The target is phage minor tail protein G, or possibly one domain of it.

Target sequence: MTFLKTACLKVGERSYTLSEFTALDRIHDLEHAVRHQTEPMEGEATTEEKQQYLVKLERMTLDNMAHSLALSLHHTCKESVVSLETLVKTEWPHRALTVAYDMLTELNKGEEVPDEDTGDVKLGKRWRRLGRLRTIWPWS

Starting minibinder sequence: NRARRILERRWDFKLEYIKMARKFLEKAGGGEDLDEAFKDYQEDMERYLEAFEEAEEEEEEEEEEEEED

Predicted structure:
């Protein structure tokens, strides 16, 4: 019996079940992101520098999305996180990866159940800014 | 609770960064002018970082006030 919210998707002829993150999953997700972070390119850049940056950014987003998906999938699959990460990177078309990642993002928003330490209204400004950014996100 | 808030803020930043990066990649891969897509990405990132920093400063000030009697 699982306490995690789940959502199913079909990739090709196979079905997969995503789950929301546990607290440990969130820590692992962030640790991975920090290790694989590509810094934003600031200032002016030549066309060649922009093209090189695009490749780095594409790699970074692929690595992050696949790892997040693997952390989710491993709760419902008998494969290791490493194996699932490889599966997503090498067997899933880009559209499936994108859809799955957006589904995972929705699962991790959770319900609008009360925040434990948010009885303090003075933090609402930060919360409102995050909500505004969610509204402008193209794939949500 | 402070450590938890820091973790949540950093995770939110990671999510936002990935979304801005994906938006840029979609524009560049979709045939838009690379220079324009790159400029839009830089503007989005700058706008987000400015708002994020303002929220951190306000949160720090409020937490300091709450630590007083």
């Amino acid at each position: 019996m699982t306490f995690l919210k789940t959502a199913c998707l079909k990739v090709g002829e196979r079905s997969y079940t995503l789950s929301e993150f546990t607290a440990l999953d969130r820590i692992h997700d962030l640790e991975h992101a920090v290790r694989h972070q590509t810094e934003p390119m600031e200032g002016e850049a030549t066309t060649e520098e922009k093209q090189q940056y695009l490749v780095k950014l594409e790699r970074m987003t692929l690595d992050n999305m696949a790892h997040s998906l693997a952390l989710s999938l491993h709760h419902t699959c008998k494969e290791s996180v490493v194996s699932l990460e490889t599966l997503v990177k090498t067997e899933w078309p880009h559209r499936a990866l994108t859809v799955a990642y957006d589904m995972l993002t929705e699962l991790n928003k959770g319900e609008e159940v009360p925040d434990e330490d948010t009885g303090d209204v003075k933090l609402g400004k930060r919360w409102r800014r995050l909500g505004r950014l969610r509204t402008i996100w193209p794939w949500s | 609770n402070r450590a938890r808030r820091i973790l949540e803020r950093r995770w939110d930043f990671k999510l936002e960064y990935i979304k801005m990066a994906r938006k840029f990649l979609e524009k560049a891969g979709g045939g838009e002018d690379l220079d324009e897509a790159f400029k839009d990405y830089q503007e989005d990132m700058e706008r987000y970082l400015e708002a994020f920093e303002e929220a951190e400063e306000e949160e720090e000030e409020e937490e300091e006030e709450e630590e007083e009697d």

All structures and binding effects described here are computed, and however plausible, none has been measured.

True or false: the mutations A3I, Y17K and F52M weaken the starting binder. False; binding is predicted to strengthen, and this design becomes the baseline. Binder Y17 lies against target M60 and hydrogen-bonds to the backbone of T38, whereas the flexible K17 bonds to target Q37. Positions 3 and 52 have no lasting contact before or after. The binder also resettles, losing several nonpolar contacts, so the gain has no obvious explanation.

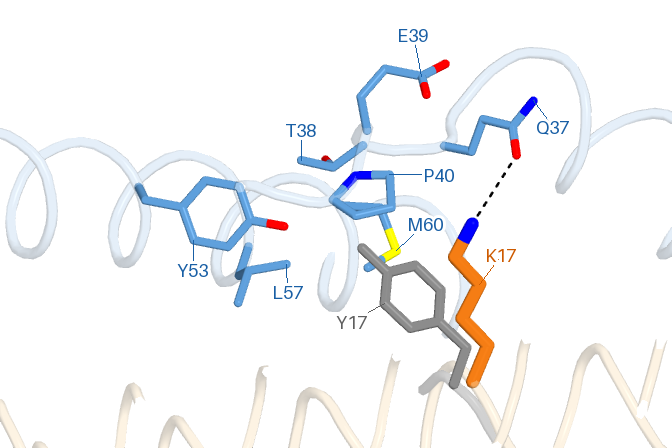
Binder mutation Y17K near target Q37, T38 and M60, with the old side chain gray, the new one orange and target residues blue. The close-ups each come from a single predicted structure, whose polar contacts are dashed; the text follows the consensus of the predictions, so the two can differ.

Would a design with R9Q, L25R, D35E and E54L bind more weakly than the baseline, or more strongly? More weakly, the prediction says, so the baseline stays. In the binder's first helix, L25 rests against target L54, L57, E58 and T61. Arginine keeps only E58 of these, forming a salt bridge there and a hydrogen bond to H94. Binder E35 preserves the salt bridge to target K50, and the other mutations touch little or nothing. Binder A28 and L34 both lose target L54, so reduced cover of that leucine may be the cost.

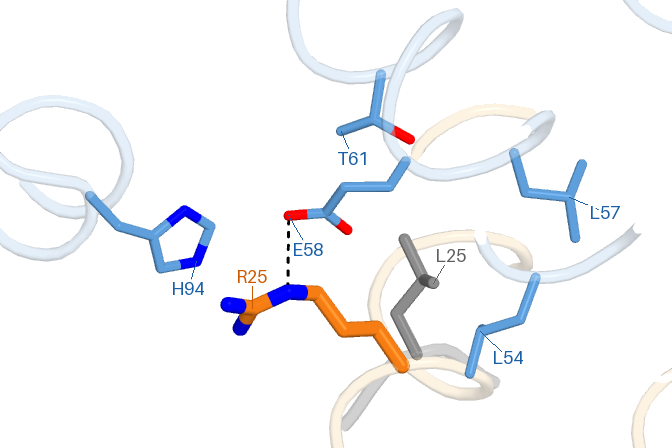
Binder mutation L25R beside target L54, L57, E58 and H94.

Characterise the binding outcome of R9E, F24L and Y41F. Predicted binding is impaired, and the mutations are dropped. Binder L24 still reaches target L54 and L57, and position 9 remains out of contact. In the second helix, however, Y41 lies against target Y53 and L57, while F41 only grazes Y53. The missing hydroxyl may help seat the ring, though the binder moves as a whole and no mutation is tested alone.

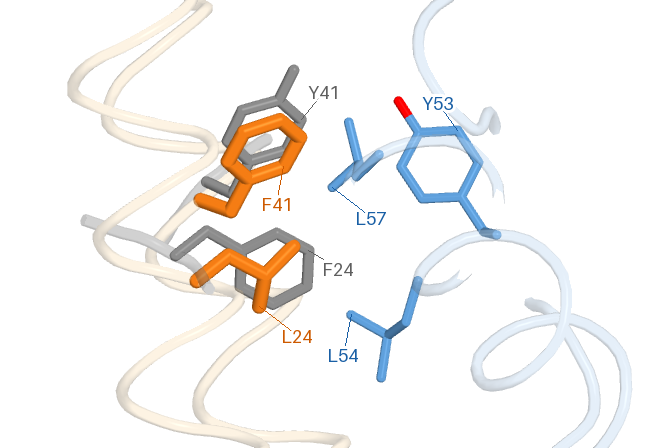
Binder mutations F24L and Y41F with target Y53, L54 and L57.

Describe the predicted binding consequence of L15V, L25K, A28V and L34I. Improvement. All four enter the baseline. Binder K25 gives up leucine's nonpolar contacts for a salt bridge to target E58 and a hydrogen bond to H94. Arginine does much the same in a weaker design, so these bonds alone cannot explain the gain. Here the bulkier V28 stays on target L54, possibly making up for the lost leucine. Binder I34 keeps target K50 and trades L54 for Q51, while V15 only skims Y101 and T105.

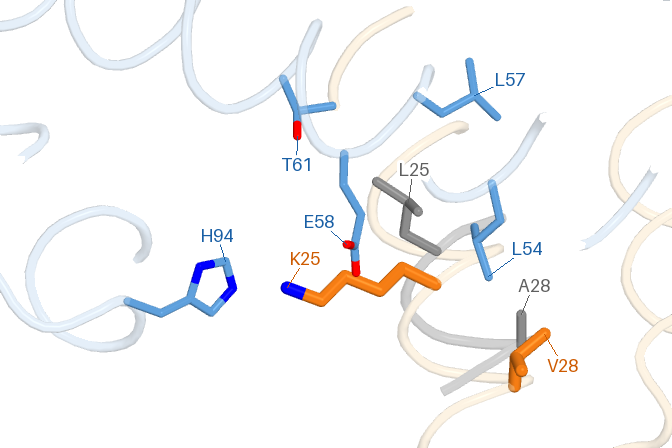
Binder mutations L25K and A28V near target L54, E58 and H94.

State whether W11T, I34Q and D35Y together are favourable or unfavourable for binding. Strongly unfavourable in the prediction, and they are discarded. No reliable bound arrangement emerges, so only the old contacts can guide us. Binder W11 nestles among target F21, D29, L30, T105 and N108 and hydrogen-bonds to D29, a space threonine is too small to fill. Tyrosine at 35 also lacks the charge to pair with target K50, and glutamine makes position 34 polar. Any of these could contribute.

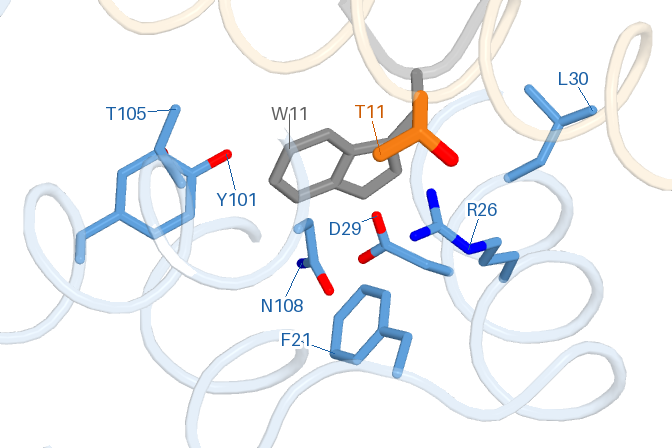
Binder mutation W11T among target F21, D29, L30, T105 and N108.

True or false: D12W, K23Y, I34N and D35Q make the binder weaker. True, it is predicted to be far weaker, and the baseline stands. The aromatic residues find new partners: binder W12 meets target T105, N108 and K109, and Y23 meets W139. But N34 loses isoleucine's hold on target K50 and Q51, and neutral Q35 reduces the K50 salt bridge to a hydrogen bond. The added contacts apparently cannot compensate for a loosened second helix.

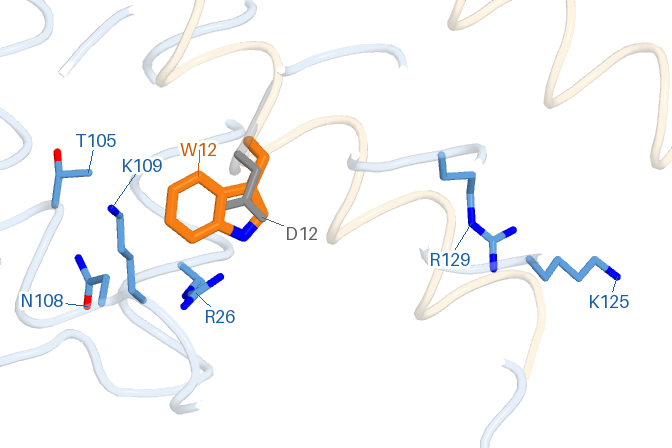
Binder mutation D12W near target T105, N108 and K109.

Would D12N, K14R, I34V and R47T give weaker or stronger binding than the baseline? Weaker, according to the model, so none is kept. Binder K14 forms a salt bridge to target D29, hydrogen-bonds to S68 and touches A33 and N64. Arginine retains D29 and A33 but loses the others, suggesting that its broad tip fits less well despite the same charge. Binder V34 keeps isoleucine's partners, and positions 12 and 47 stay off the target.

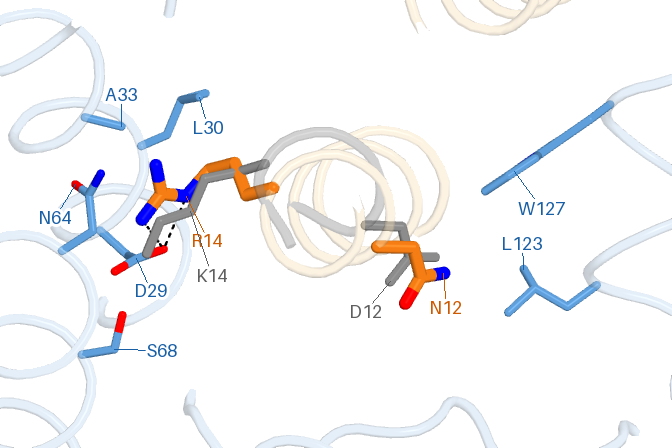
Binder mutations K14R and D12N, with target D29, A33, N64 and S68.

What is the binding outcome of F24M, Y41L and E54F? Severely impaired binding is predicted, and the baseline is unchanged. Binder M24 keeps target L54 but loses L57, while L41 loses Y53 and only brushes L57. Removing both rings probably leaves this hydrophobic patch poorly covered. A new contact between binder F54 and target W127 does not rescue the design.

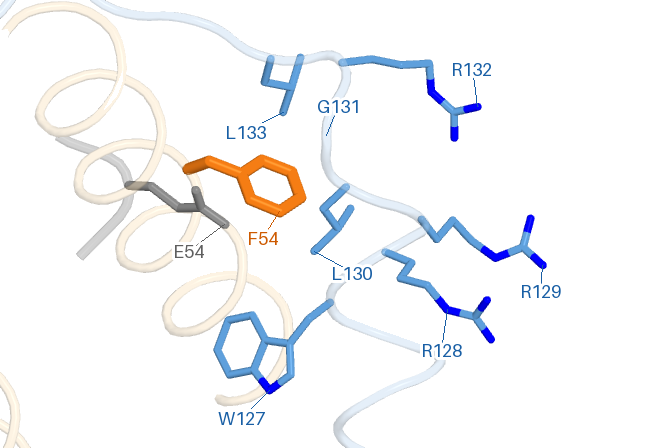
Binder mutation E54F beside target residues W127 to L133.

What do V15I, F38Y and Y41D do to predicted binding? Decline. The drop is large, with no trustworthy complex to inspect, and the design is set aside. In the baseline, binder V15 is marginal, F38 sits against target M41, K50 and Y53, and Y41 covers Y53 and L57. The likeliest cause is D41, which would put a short, charged side chain on a nonpolar surface.

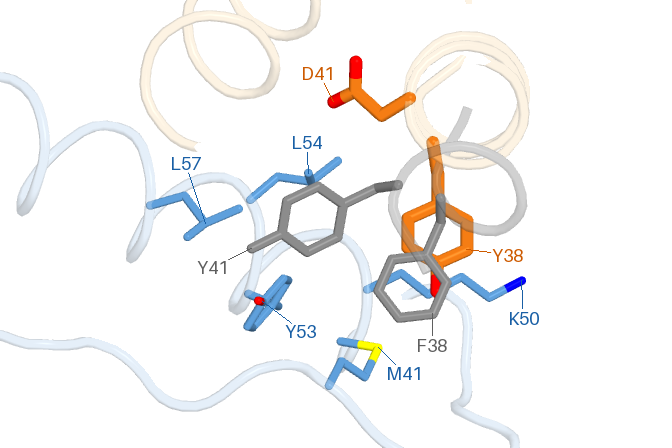
Binder mutations F38Y and Y41D with target M41, K50, Y53 and L57.

Is the combination R10Y, V15I and K23Y favourable or unfavourable? Unfavourable for predicted binding, so it goes no further. Binder Y10 touches target L30 as arginine does, I15 settles against T105, and Y23 gains W137 and W139. Yet the binder shifts, and its L7, E8 and W11 lose target I27, R26 and T105 respectively. Local gains seem to come at the expense of the first helix's seating.

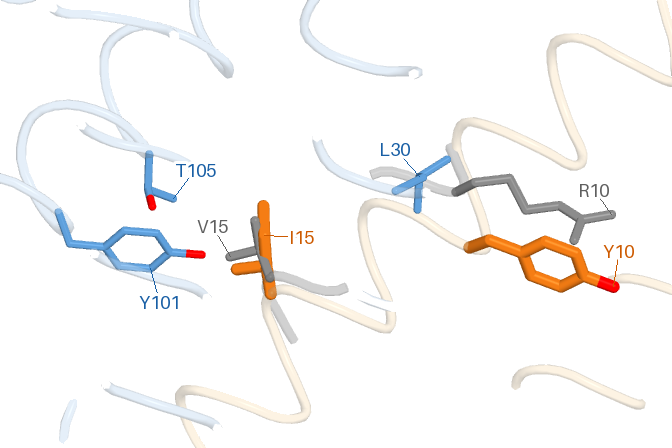
Binder mutations V15I and R10Y near target L30, Y101 and T105.

True or false: L7T, D35L, Y41Q and E62D weaken binding. True; the predicted loss is large, and the baseline remains. The model cannot place this binder with any certainty. In the baseline, binder L7 touches target I27, D35 bonds to T47 and K50, Y41 covers Y53 and L57, and E62 is free. The design thus puts polar residues at nonpolar contacts and a nonpolar residue at a charged one, mismatches that probably add up.

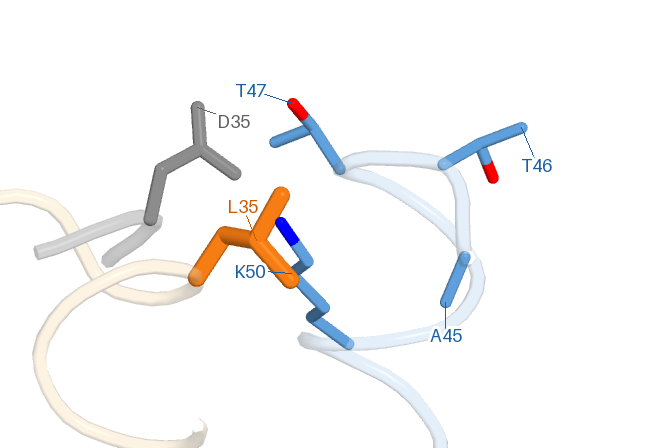
Binder mutation D35L near target T47 and K50, with the variant laid onto the earlier design's pose.

Would the design carrying L7I, D12E, I18L and F38Y bind more weakly or more strongly? Probably neither; the predictions are roughly equal, and the baseline is retained. Binder I7 keeps target I27, Y38 keeps M41, K50 and Y53, and E12 touches nothing. Binder L18 holds target N64 and Y101 but lets go of T61 and M65. These conservative changes appear tolerated, which strengthens the case against Y41D in the earlier design containing F38Y.

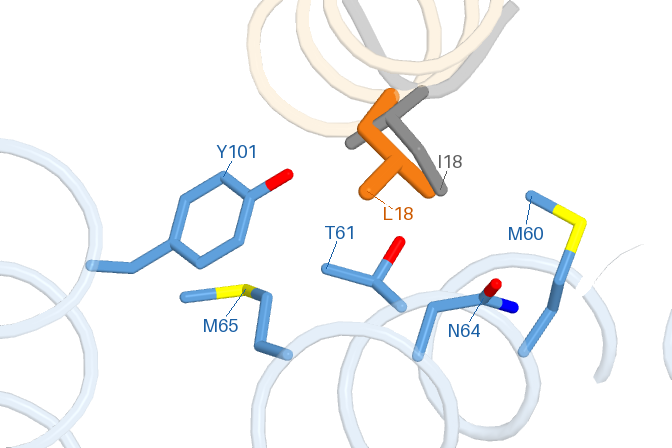
Binder mutation I18L among target T61, N64, M65 and Y101.

Characterise the effect of R4Q, R10E, I34V and F38I. Predicted binding is greatly impaired, and all four are rejected. Binder E10 still touches target L30, I38 keeps phenylalanine's partners, V34 moves from K50 and Q51 to L54, and position 4 stays free. As the binder shifts, its L7, E8 and W11 again lose contacts. Reversing the charge at 10 or shrinking the side chain at 38 could matter, but the contacts do not explain so large a loss.

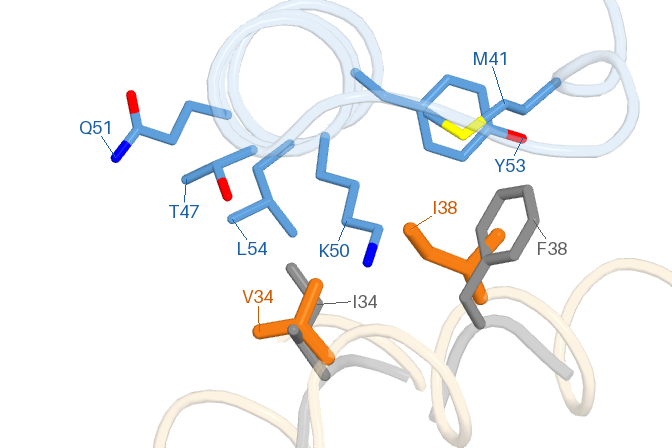
Binder mutations F38I and I34V with target M41, K50, Y53 and L54.

Which verdict describes the predicted consequence of R10L, I18L, F24Y and E50A? Decline. It is steep, and the baseline holds. Binder L10 keeps target L30, Y24 keeps L54 and L57 while adding a hydrogen bond to the K50 backbone, and A50 makes no contact. Binder L18 loses target T61 and M65, as it does in the neutral design, so it is unlikely to be the sole cause. Position 10 is a suspect, since every replacement of its arginine accompanies a displaced first helix.

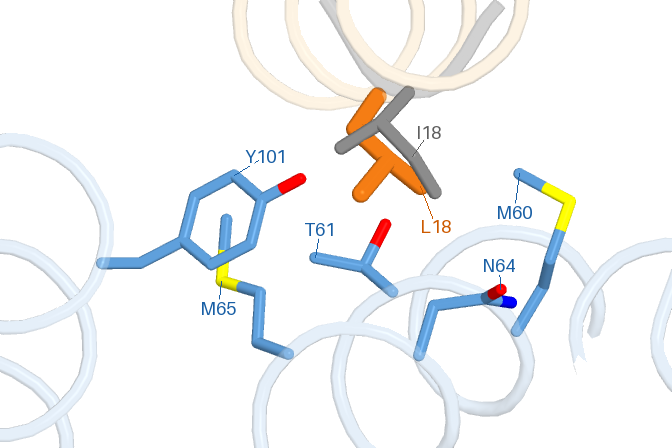
Binder mutation I18L near target M60, T61, N64, M65 and Y101.

State whether N1S, E8H and M20I are favourable or unfavourable. Favourable in the prediction, and they join the baseline. Binder H8 keeps glutamate's contact with target R26 and adds a hydrogen bond to it. Binder S1 just skims target D115 and D120, and position 20 stays clear. In the rearranged complex, the unchanged binder R10 reaches target L133 and I136 and bonds to the L133 backbone. Engaging this C-terminal stretch may account for the gain, though no single mutation can be credited.

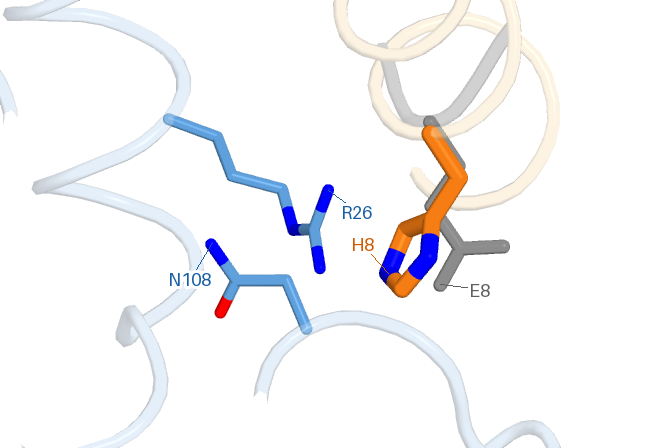
Binder mutation E8H near target R26 and N108, with the old binder laid onto the new pose.

True or false: K14N, R22Y and M52F make a weaker binder. True, by the prediction, so they are not adopted. Binder N14, short and uncharged, loses the bonds to target D29 and S68. Binder Y22 exchanges target M65 and a salt bridge to D102 for T98, W137 and W139. At binder position 52, methionine touches target W137, P138 and W139, whereas phenylalanine meets W127 and L130. Binder R10 also loses target L133 and I136. The new aromatic contacts seem a poor trade for the charge pairs.

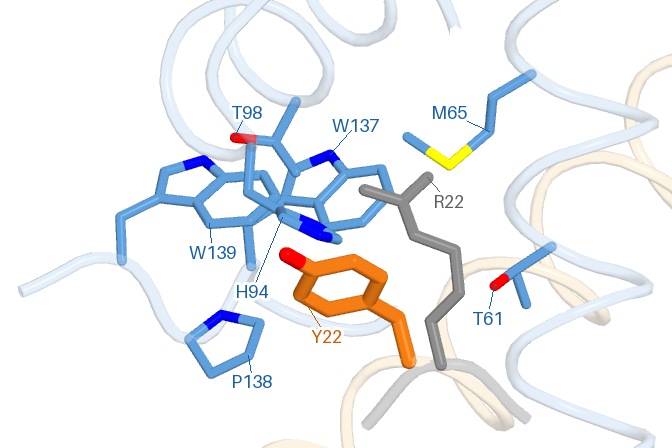
Binder mutation R22Y near target M65, T98, W137 and W139, with the old binder laid onto the new pose.

The best design carries N1S, A3I, E8H, L15V, Y17K, M20I, L25K, A28V, L34I and F52M. It is predicted to bind far better than the start, with a confidently modelled interface.

Final sequence: SRIRRILHRRWDFKVEKIKIARKFKEKVGGGEDIDEAFKDYQEDMERYLEAMEEAEEEEEEEEEEEEED

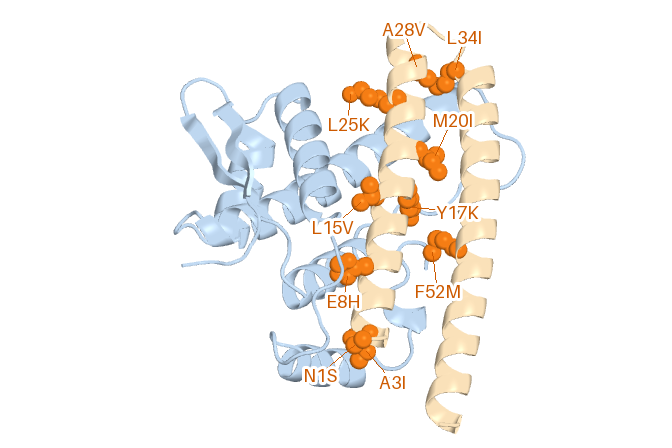
The whole final complex, with the target pale blue, the binder pale orange and side chains that differ from the start as orange spheres.

What does this target want from a binder? Because mutations come in groups, individual preferences are inferences. The predictions favour tryptophan at binder position 11, between target F21, L30 and T105, and an aliphatic residue at 18 against N64 and Y101. They favour hydrophobic cover of target K50, Y53, L54 and L57, supplied by binder F24, V28, I34, Y41 and phenylalanine or tyrosine at 38.

Around these, they favour complementary charges: binder K14 with target D29, R22 with D102, K25 with E58, and D35 with K50. Binder H8 bonds to target R26, while R10 and M52 engage the target's C-terminal stretch, although contacts there vary between models.

The predictions argue against shrinking W11, replacing R10, K14 or Y41, making position 34 polar or removing the charge at 35. Extra aromatic contacts at the margins do not appear to repay losses at these central positions.